Scientist: The site on this bacterial DinB-like domain-containing protein is a greasy helical patch bordered by basic residues and prolines. How does a binder cover the hydrocarbon while accommodating the charges?

The target sequence is MPVYPNLFEAAEVDAAVQRLAALTPKTVPAWGSMSVATMLAHVNVAYEMVYDDKHPRPNALMRFVLKRIVKQKVVGPDPYPHNTPTAPVFRIKDTRDFHTERERLVAYLRRVQHDGQRAFEGRESLSFGPLTAAEWNGLFSKHLDHHLRQFGV

The starting minibinder, of 90 residues, is MKLKEMKEFAKMIAKEFKENFPKLDALVKDGKGKMSVNIGEEDEDGNYDIDKIILYFKGEPILEIYPFEIEFRYKSEEIKKKIEKLIEEQ

Here is the predicted structure of the unmutated complex.
């Protein structure tokens, strides 16, 4: 089982930030067709759903399906396959600036660590209802690790 | 998940669907329909996943529910609106 960073620990966030610092605007993916700027914007969506009121709540039927069928794939220990379908909310349709999106992601990672496990334990998620702090880390960290690996860092 | 575990998971989803959407379940039963929780094909590692949930009405699929998308198969806008209302009523 892969071990994902614990984003509630400062040293592990520092390590993730160093991985982000190794990216350039010209870094190419090992799989898929995303640009690096699109990938960063894509990863930022997970934090936008928590910290910025930008994304609509799914209807009751979709929430039922997300909670029962999708949740464990997202928060659980198993890695994403390379060809994992992208939820519509995570699809980036416009041109994004690499430096802006990287700065936003670094700021989100620092905020998650600063807010800490207590702020996340039992906190309502947009798609899956309340999550434990461990489940929140799985949601954030597994997705981050997947895309950093996609881009060779 | 292996097939045996996935079949039990699908049964649990069907039971929970009926508990969470009793009016929608009743509408399907009134139309002598059913609900199916479809398991997808085996992946490279021998594991299975839920593919979709289908609601049938009078032998025809009327609603297909995927992890991130809902497709209405029935052409009646009146039936579609009724289903949408029942989803929200709980």
């Amino acid at each position: 089982m892969p071990v994902y960073p614990n984003l509630f620990e400062a040293a592990e966030v520092d390590a993730a930030v160093q991985r982000l610092a190794a990216l350039t605007p010209k870094t190419v993916p090992a799989w898929g067709s995303m640009s690096v700027a699109t990938m960063l914007a894509h990863v930022n969506v997970a934090y936008e759903m928590v910290y910025d009121d930008k994304h609509p709540r799914p209807n009751a039927l979709m929430r039922f399906v997300l909670k029962r069928i999708v949740k464990q794939k997202v928060v659980g220990p198993d890695p994403y396959p390379h060809n994992t379908p992208t939820a519509p909310v995570f699809r980036i349709k416009d041109t994004r600036d690499f430096h802006t999106e990287r700065e936003r992601l670094v700021a989100y990672l620092r905020r998650v660590q600063h807010d800490g496990q207590r702020a996340f334990e039992g906190r309502e998620s947009l798609s899956f209802g309340p999550l434990t702090a461990a489940e929140w880390n799985g949601l954030f960290s597994k997705h981050l690790d997947h895309h950093l690996r996609q881009f060779g860092v | 998940m292996k097939l045996k575990e996935m079949k039990e998971f699908a049964k649990m989803i069907a039971k929970e669907f009926k508990e969470n959407f009793p009016k929608l379940d009743a509408l399907v039963k009134d139309g002598k329909g059913k609900m199916s929780v479809n398991i997808g094909e085996e992946d490279e590692d021998g594991n299975y996943d839920i593919d979709k949930i289908i609601l049938y009405f009078k032998g025809e699929p009327i609603l297909e529910i995927y992890p991130f998308e809902i497709e209405f198969r029935y052409k009646s806008e009146e039936i579609k609106k009724k289903i949408e209302k029942l989803i929200e009523e709980q």

Colleague: It begins with Phe17, Phe21 and several isoleucines against the target helix bearing Leu61, Phe64 and Ile69. Its Glu16 and Asp49 form salt bridges with target Arg68 and Lys73, respectively. All structures and substitution effects here are computed, not measured. Each variant is built on and compared with the reference, the best design so far.

Scientist: What does I53V do to affinity?

Colleague: It leaves predicted affinity about the same. Binder Ile53, on strand 2, only grazes target Val65 and Ile69, and the smaller valine grazes just Ile69. The pose shifts, but the starting design remains the reference.

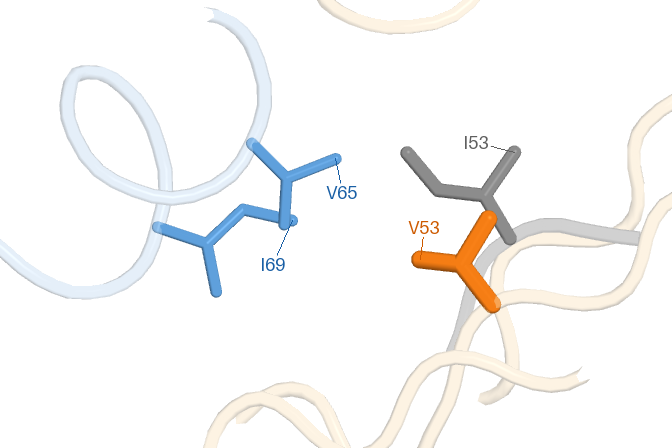
I53V near target Val65 and Ile69, with the old side chain gray, the new one orange and target residues blue. In every panel, a dashed line is a polar contact in that particular model; some don't hold up in repeat predictions, and the text doesn't count them.

Scientist: Does F21Y improve recognition of the target?

Colleague: No, predicted recognition worsens greatly. Phe21, in a binder loop, rests against target Ala60, Leu61 and Phe64, whereas tyrosine yields no reliable pose. Its hydroxyl may be costly to bury among these nonpolar residues. Phenylalanine stays.

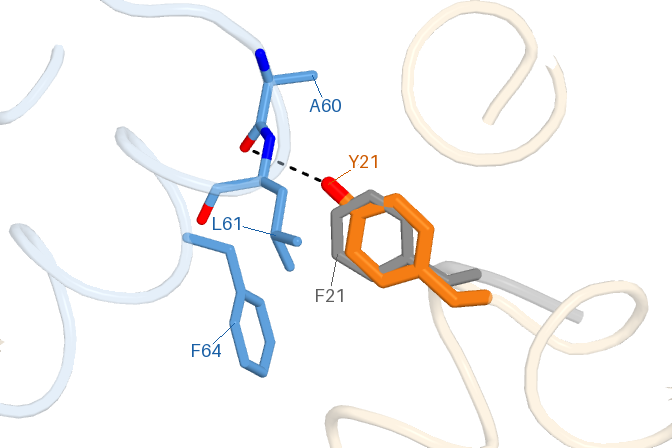
F21Y beside target Ala60, Leu61 and Phe64.

Scientist: Is F68M a gain or a loss for binding?

Colleague: A predicted gain, and it becomes the reference. The binder's loop residue Phe68 lies against target Leu66, Val70, Ala87 and Pro88. Methionine meets target Lys73 instead, while binder Phe9 and Pro67 pick up target Ile69. A flexible chain may let the surrounding surfaces settle together better than a rigid ring does.

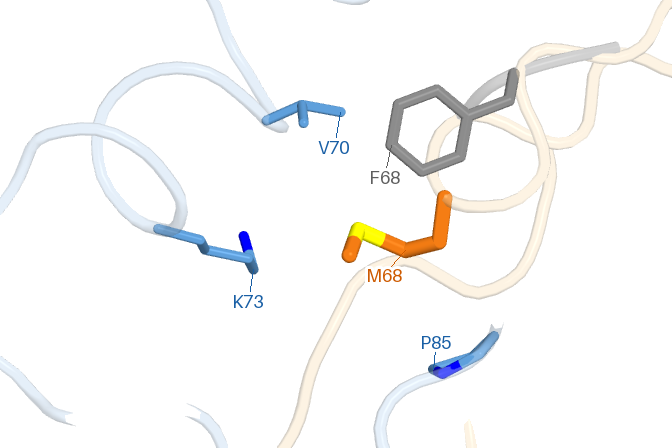
F68M with target Val70, Lys73 and Pro85, the old binder laid onto the new pose.

Scientist: Is I87V a favourable substitution?

Colleague: It is predicted to be neutral, and is not kept. On binder helix 3, Ile87 touches target Asn59, Ala60 and Leu61. Valine retains the latter two, so the missing carbon seems dispensable.

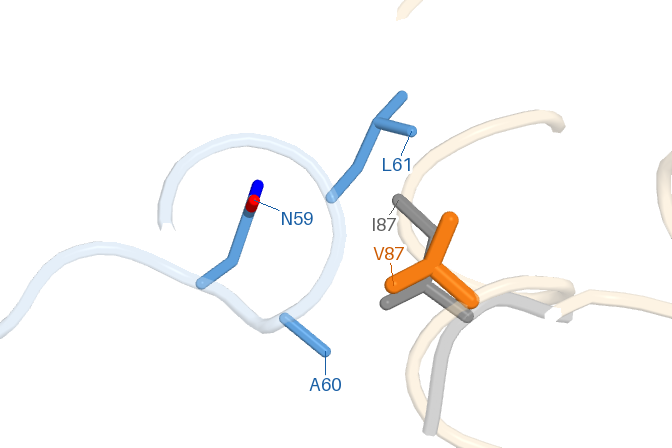
I87V beside target Asn59, Ala60 and Leu61.

Scientist: Would you expect I53L to destabilise the complex?

Colleague: No, computed stability is about the same. Leucine brushes target Val65 and Ile69 as isoleucine does, and moving a branch probably matters little at such a loose contact. The reference is unchanged.

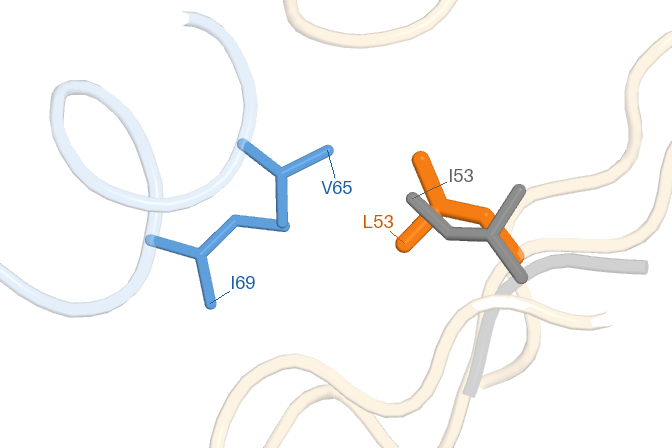
I53L near target Val65 and Ile69.

Scientist: Does the I65D variant bind less well than the reference?

Colleague: No, it is modelled to bind about as well, though it is not adopted. Ile65, on binder strand 3, packs against target Leu61 and Val65, while aspartate hardly reaches Val65. A charge beside hydrocarbon is usually costly, but new contacts may compensate, including binder Met68 with target Pro85 and binder Glu71 with target Pro88.

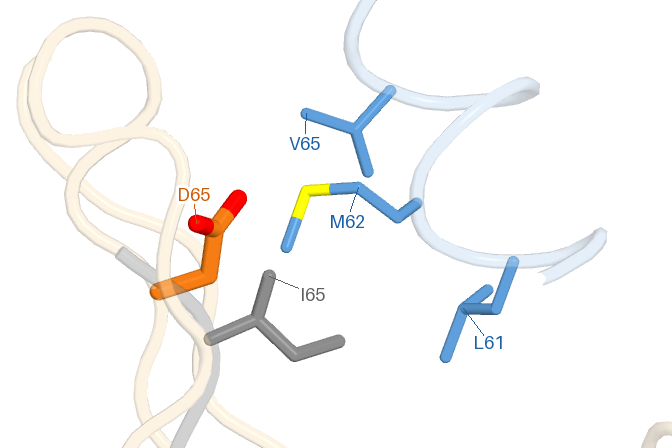
I65D with target Leu61, Met62 and Val65.

Scientist: What does I79L do to affinity?

Colleague: It raises predicted affinity and is carried forward. Neither side chain, on binder helix 3, makes lasting contact with the target. Elsewhere, binder Ile53 gains target Val65 and binder Ile65 gains target Met62, while helix 1 of the binder loses some packing. Internal repacking is possible, but the contacts do not settle the cause.

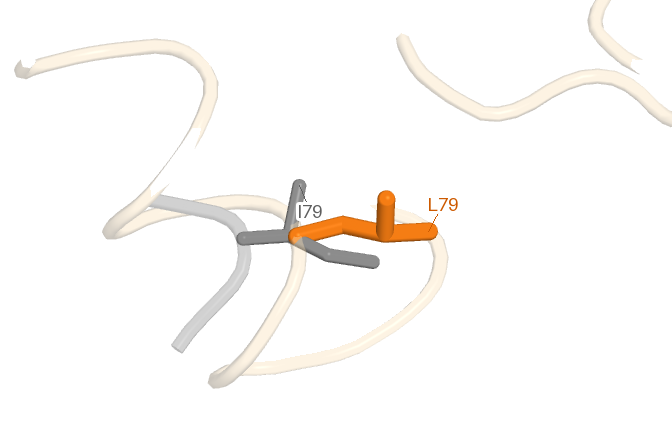
I79L, with no target residue close enough to be drawn.

Scientist: Does E16D improve recognition?

Colleague: No, predicted recognition is essentially unaffected. On binder helix 1, either acid leans on target Phe64 and forms a salt bridge with target Arg68, so the shorter reach apparently suffices. Glu16 stays.

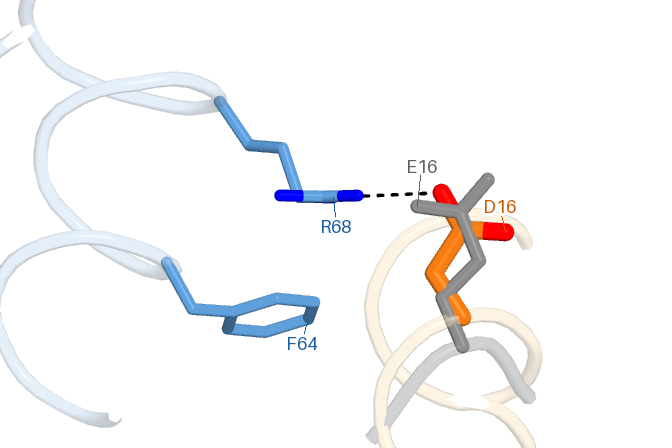
E16D beside target Phe64 and Arg68.

Scientist: Is F21L a gain or a loss?

Colleague: A large predicted loss, so it is dropped. The ring's packing against target Ala60, Leu61 and Phe64 gives way to a complex with no dependable arrangement. Since tyrosine also fares badly, the site seems to need phenylalanine's combination of a broad ring and a nonpolar tip.

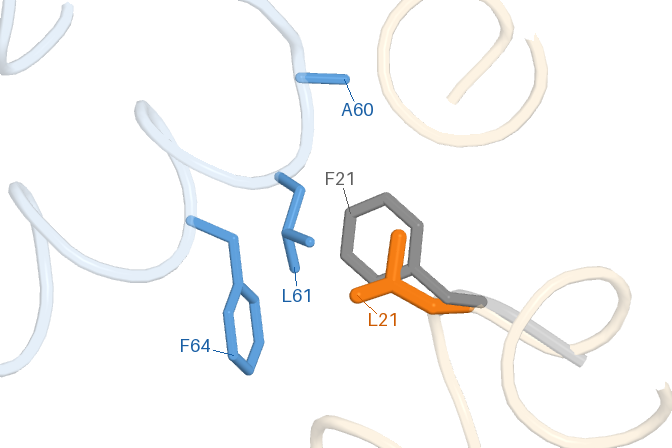
F21L laid onto the earlier design's pose, with target Ala60, Leu61 and Phe64.

Scientist: Is I87A favourable for binding?

Colleague: Neither favourable nor harmful in the prediction, so the reference stands. Alanine keeps target Leu61 but loses Asn59 and Ala60. New hydrogen bonds may offset that, from binder Glu84 to target Asn59 and from binder Glu88 to the backbone of target Ala60.

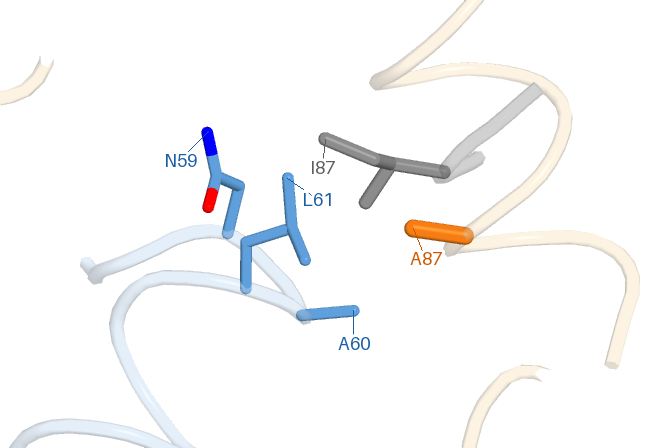
I87A beside target Asn59, Ala60 and Leu61.

Scientist: Would you expect I70Q to destabilise the complex?

Colleague: No, the complex is predicted to be more stable, making this the new reference. Ile70, on binder strand 4, contacts target Met62, Leu66 and Ala87, and glutamine keeps the latter two. Binder helix 1 trades contacts too, with its Phe9 and Ile13 gaining target Arg68. Glutamine may suit this spot by packing with its methylenes while leaving its amide available to water.

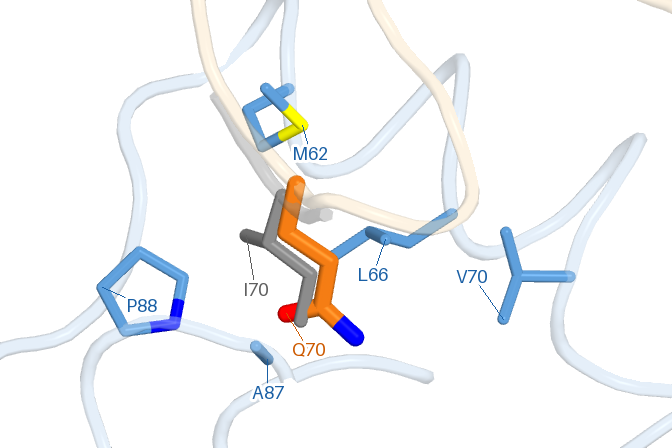
I70Q among target Met62, Leu66, Val70, Ala87 and Pro88.

Scientist: Does the E71Y variant bind less well than the reference?

Colleague: Yes, it is expected to bind less well. Glu71, also on binder strand 4, rests on target Pro88 and forms a salt bridge with target Arg91. Tyrosine gives up both and merely skims target Met62. The lost charge pair is a plausible cause, and glutamate stays.

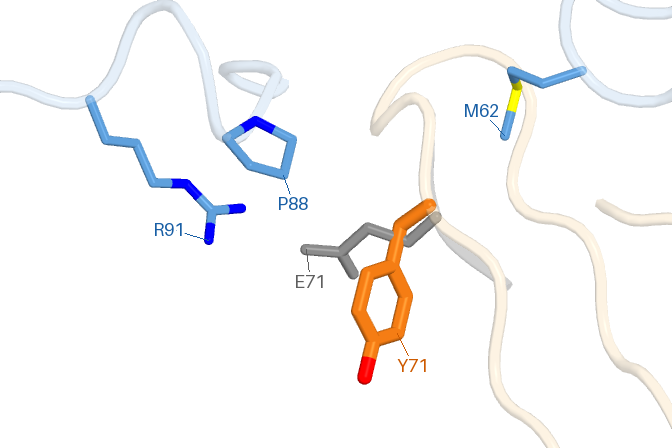
E71Y with target Met62, Pro88 and Arg91.

Scientist: What does Q70T do to affinity?

Colleague: It reduces predicted affinity, so glutamine is retained. Threonine keeps target Leu66 but exchanges Ala87 for Met62, and binder Glu71 loses its hold on target Pro88 and Arg91. Threonine and isoleucine both branch next to the backbone, which suggests that glutamine's longer, unbranched shape matters more than polarity alone.

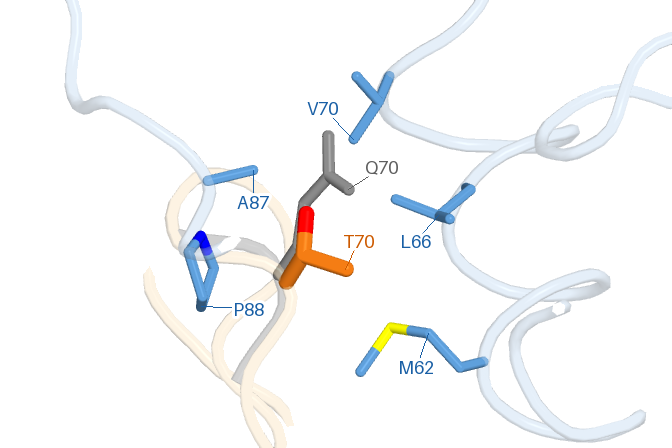
Q70T among target Met62, Leu66, Val70, Ala87 and Pro88.

Scientist: Does P67A improve recognition?

Colleague: No, modelled recognition hardly changes, and proline stays. In its binder loop, Pro67 touches target Val65 and Ile69, while alanine keeps only Ile69. Contacts along binder helix 1 reshuffle as well, and the proline ring appears inessential.

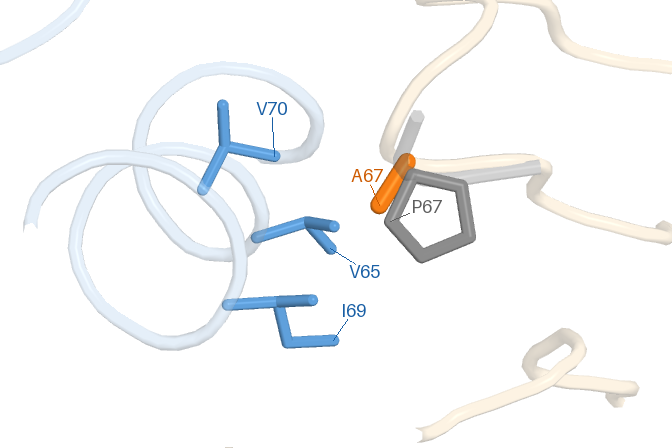
P67A near target Val65, Ile69 and Val70.

Scientist: Is E16Q a gain or a loss?

Colleague: A wash, by the prediction, and it is not adopted. Glutamine still lies against target Phe64 and replaces the salt bridge to target Arg68 with a hydrogen bond. A neutral polar partner seems enough for that arginine.

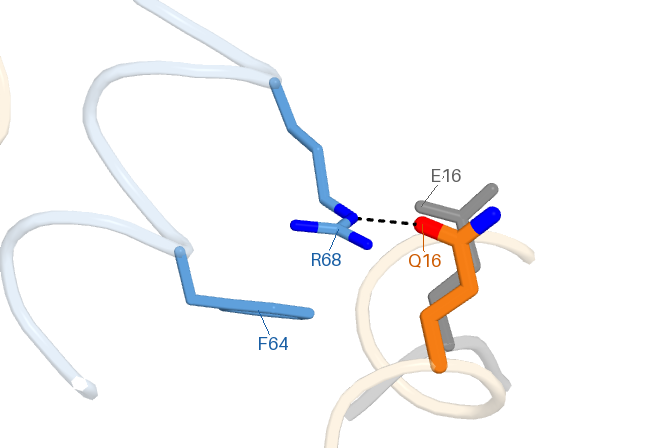
E16Q beside target Phe64 and Arg68.

Scientist: Is F17M a favourable substitution?

Colleague: It is computed to be neutral, leaving the reference as it is. Phe17, on binder helix 1, covers target Leu61 and Phe64, whereas methionine reaches only Phe64. A flexible hydrophobic chain can apparently stand in for this ring.

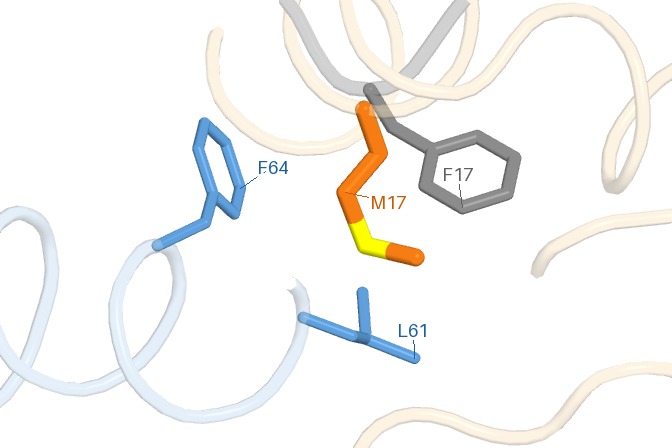
F17M beside target Leu61 and Phe64.

Scientist: Which design comes out best overall?

Colleague: The one carrying F68M, I79L and I70Q. It is predicted to bind far better than the start, with a confidently modelled interface.

Its sequence is MKLKEMKEFAKMIAKEFKENFPKLDALVKDGKGKMSVNIGEEDEDGNYDIDKIILYFKGEPILEIYPMEQEFRYKSEELKKKIEKLIEEQ

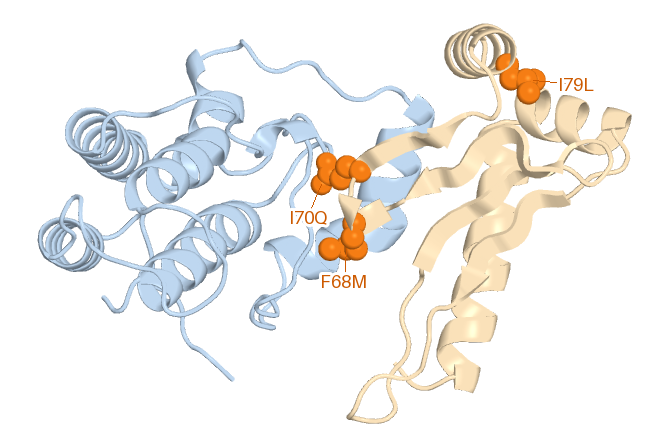
The whole final complex, with the target pale blue, the binder pale orange and the side chains changed by F68M, I79L and I70Q as orange spheres.

Scientist: So what does this target want from a binder?

Colleague: The predictions favour a nonpolar cover for target Ala60, Leu61 and Phe64, with binder Phe21 the most sensitive position tried. Around it, the binder's Phe9, Ile13, Phe17, Ile50, Phe72 and Ile87 extend the packing. They also favour flexible, unbranched side chains, with binder Met68 against target Val70, Lys73 and Pro85, and binder Gln70 against target Leu66 and Ala87. Away from the contact surface, leucine is preferred to isoleucine at binder position 79.

The basic border takes polar partners: binder Glu71 for target Arg91, an acid or amide at binder position 16 for target Arg68, and binder Asp49, untested by substitution, for target Lys73. Binder positions 17, 53, 65, 67 and 87 tolerate the single substitutions tried. What the predictions advise against in the binder is tyrosine or leucine at 21, a side chain branched near the backbone at 70, and trading the acid at 71 for tyrosine.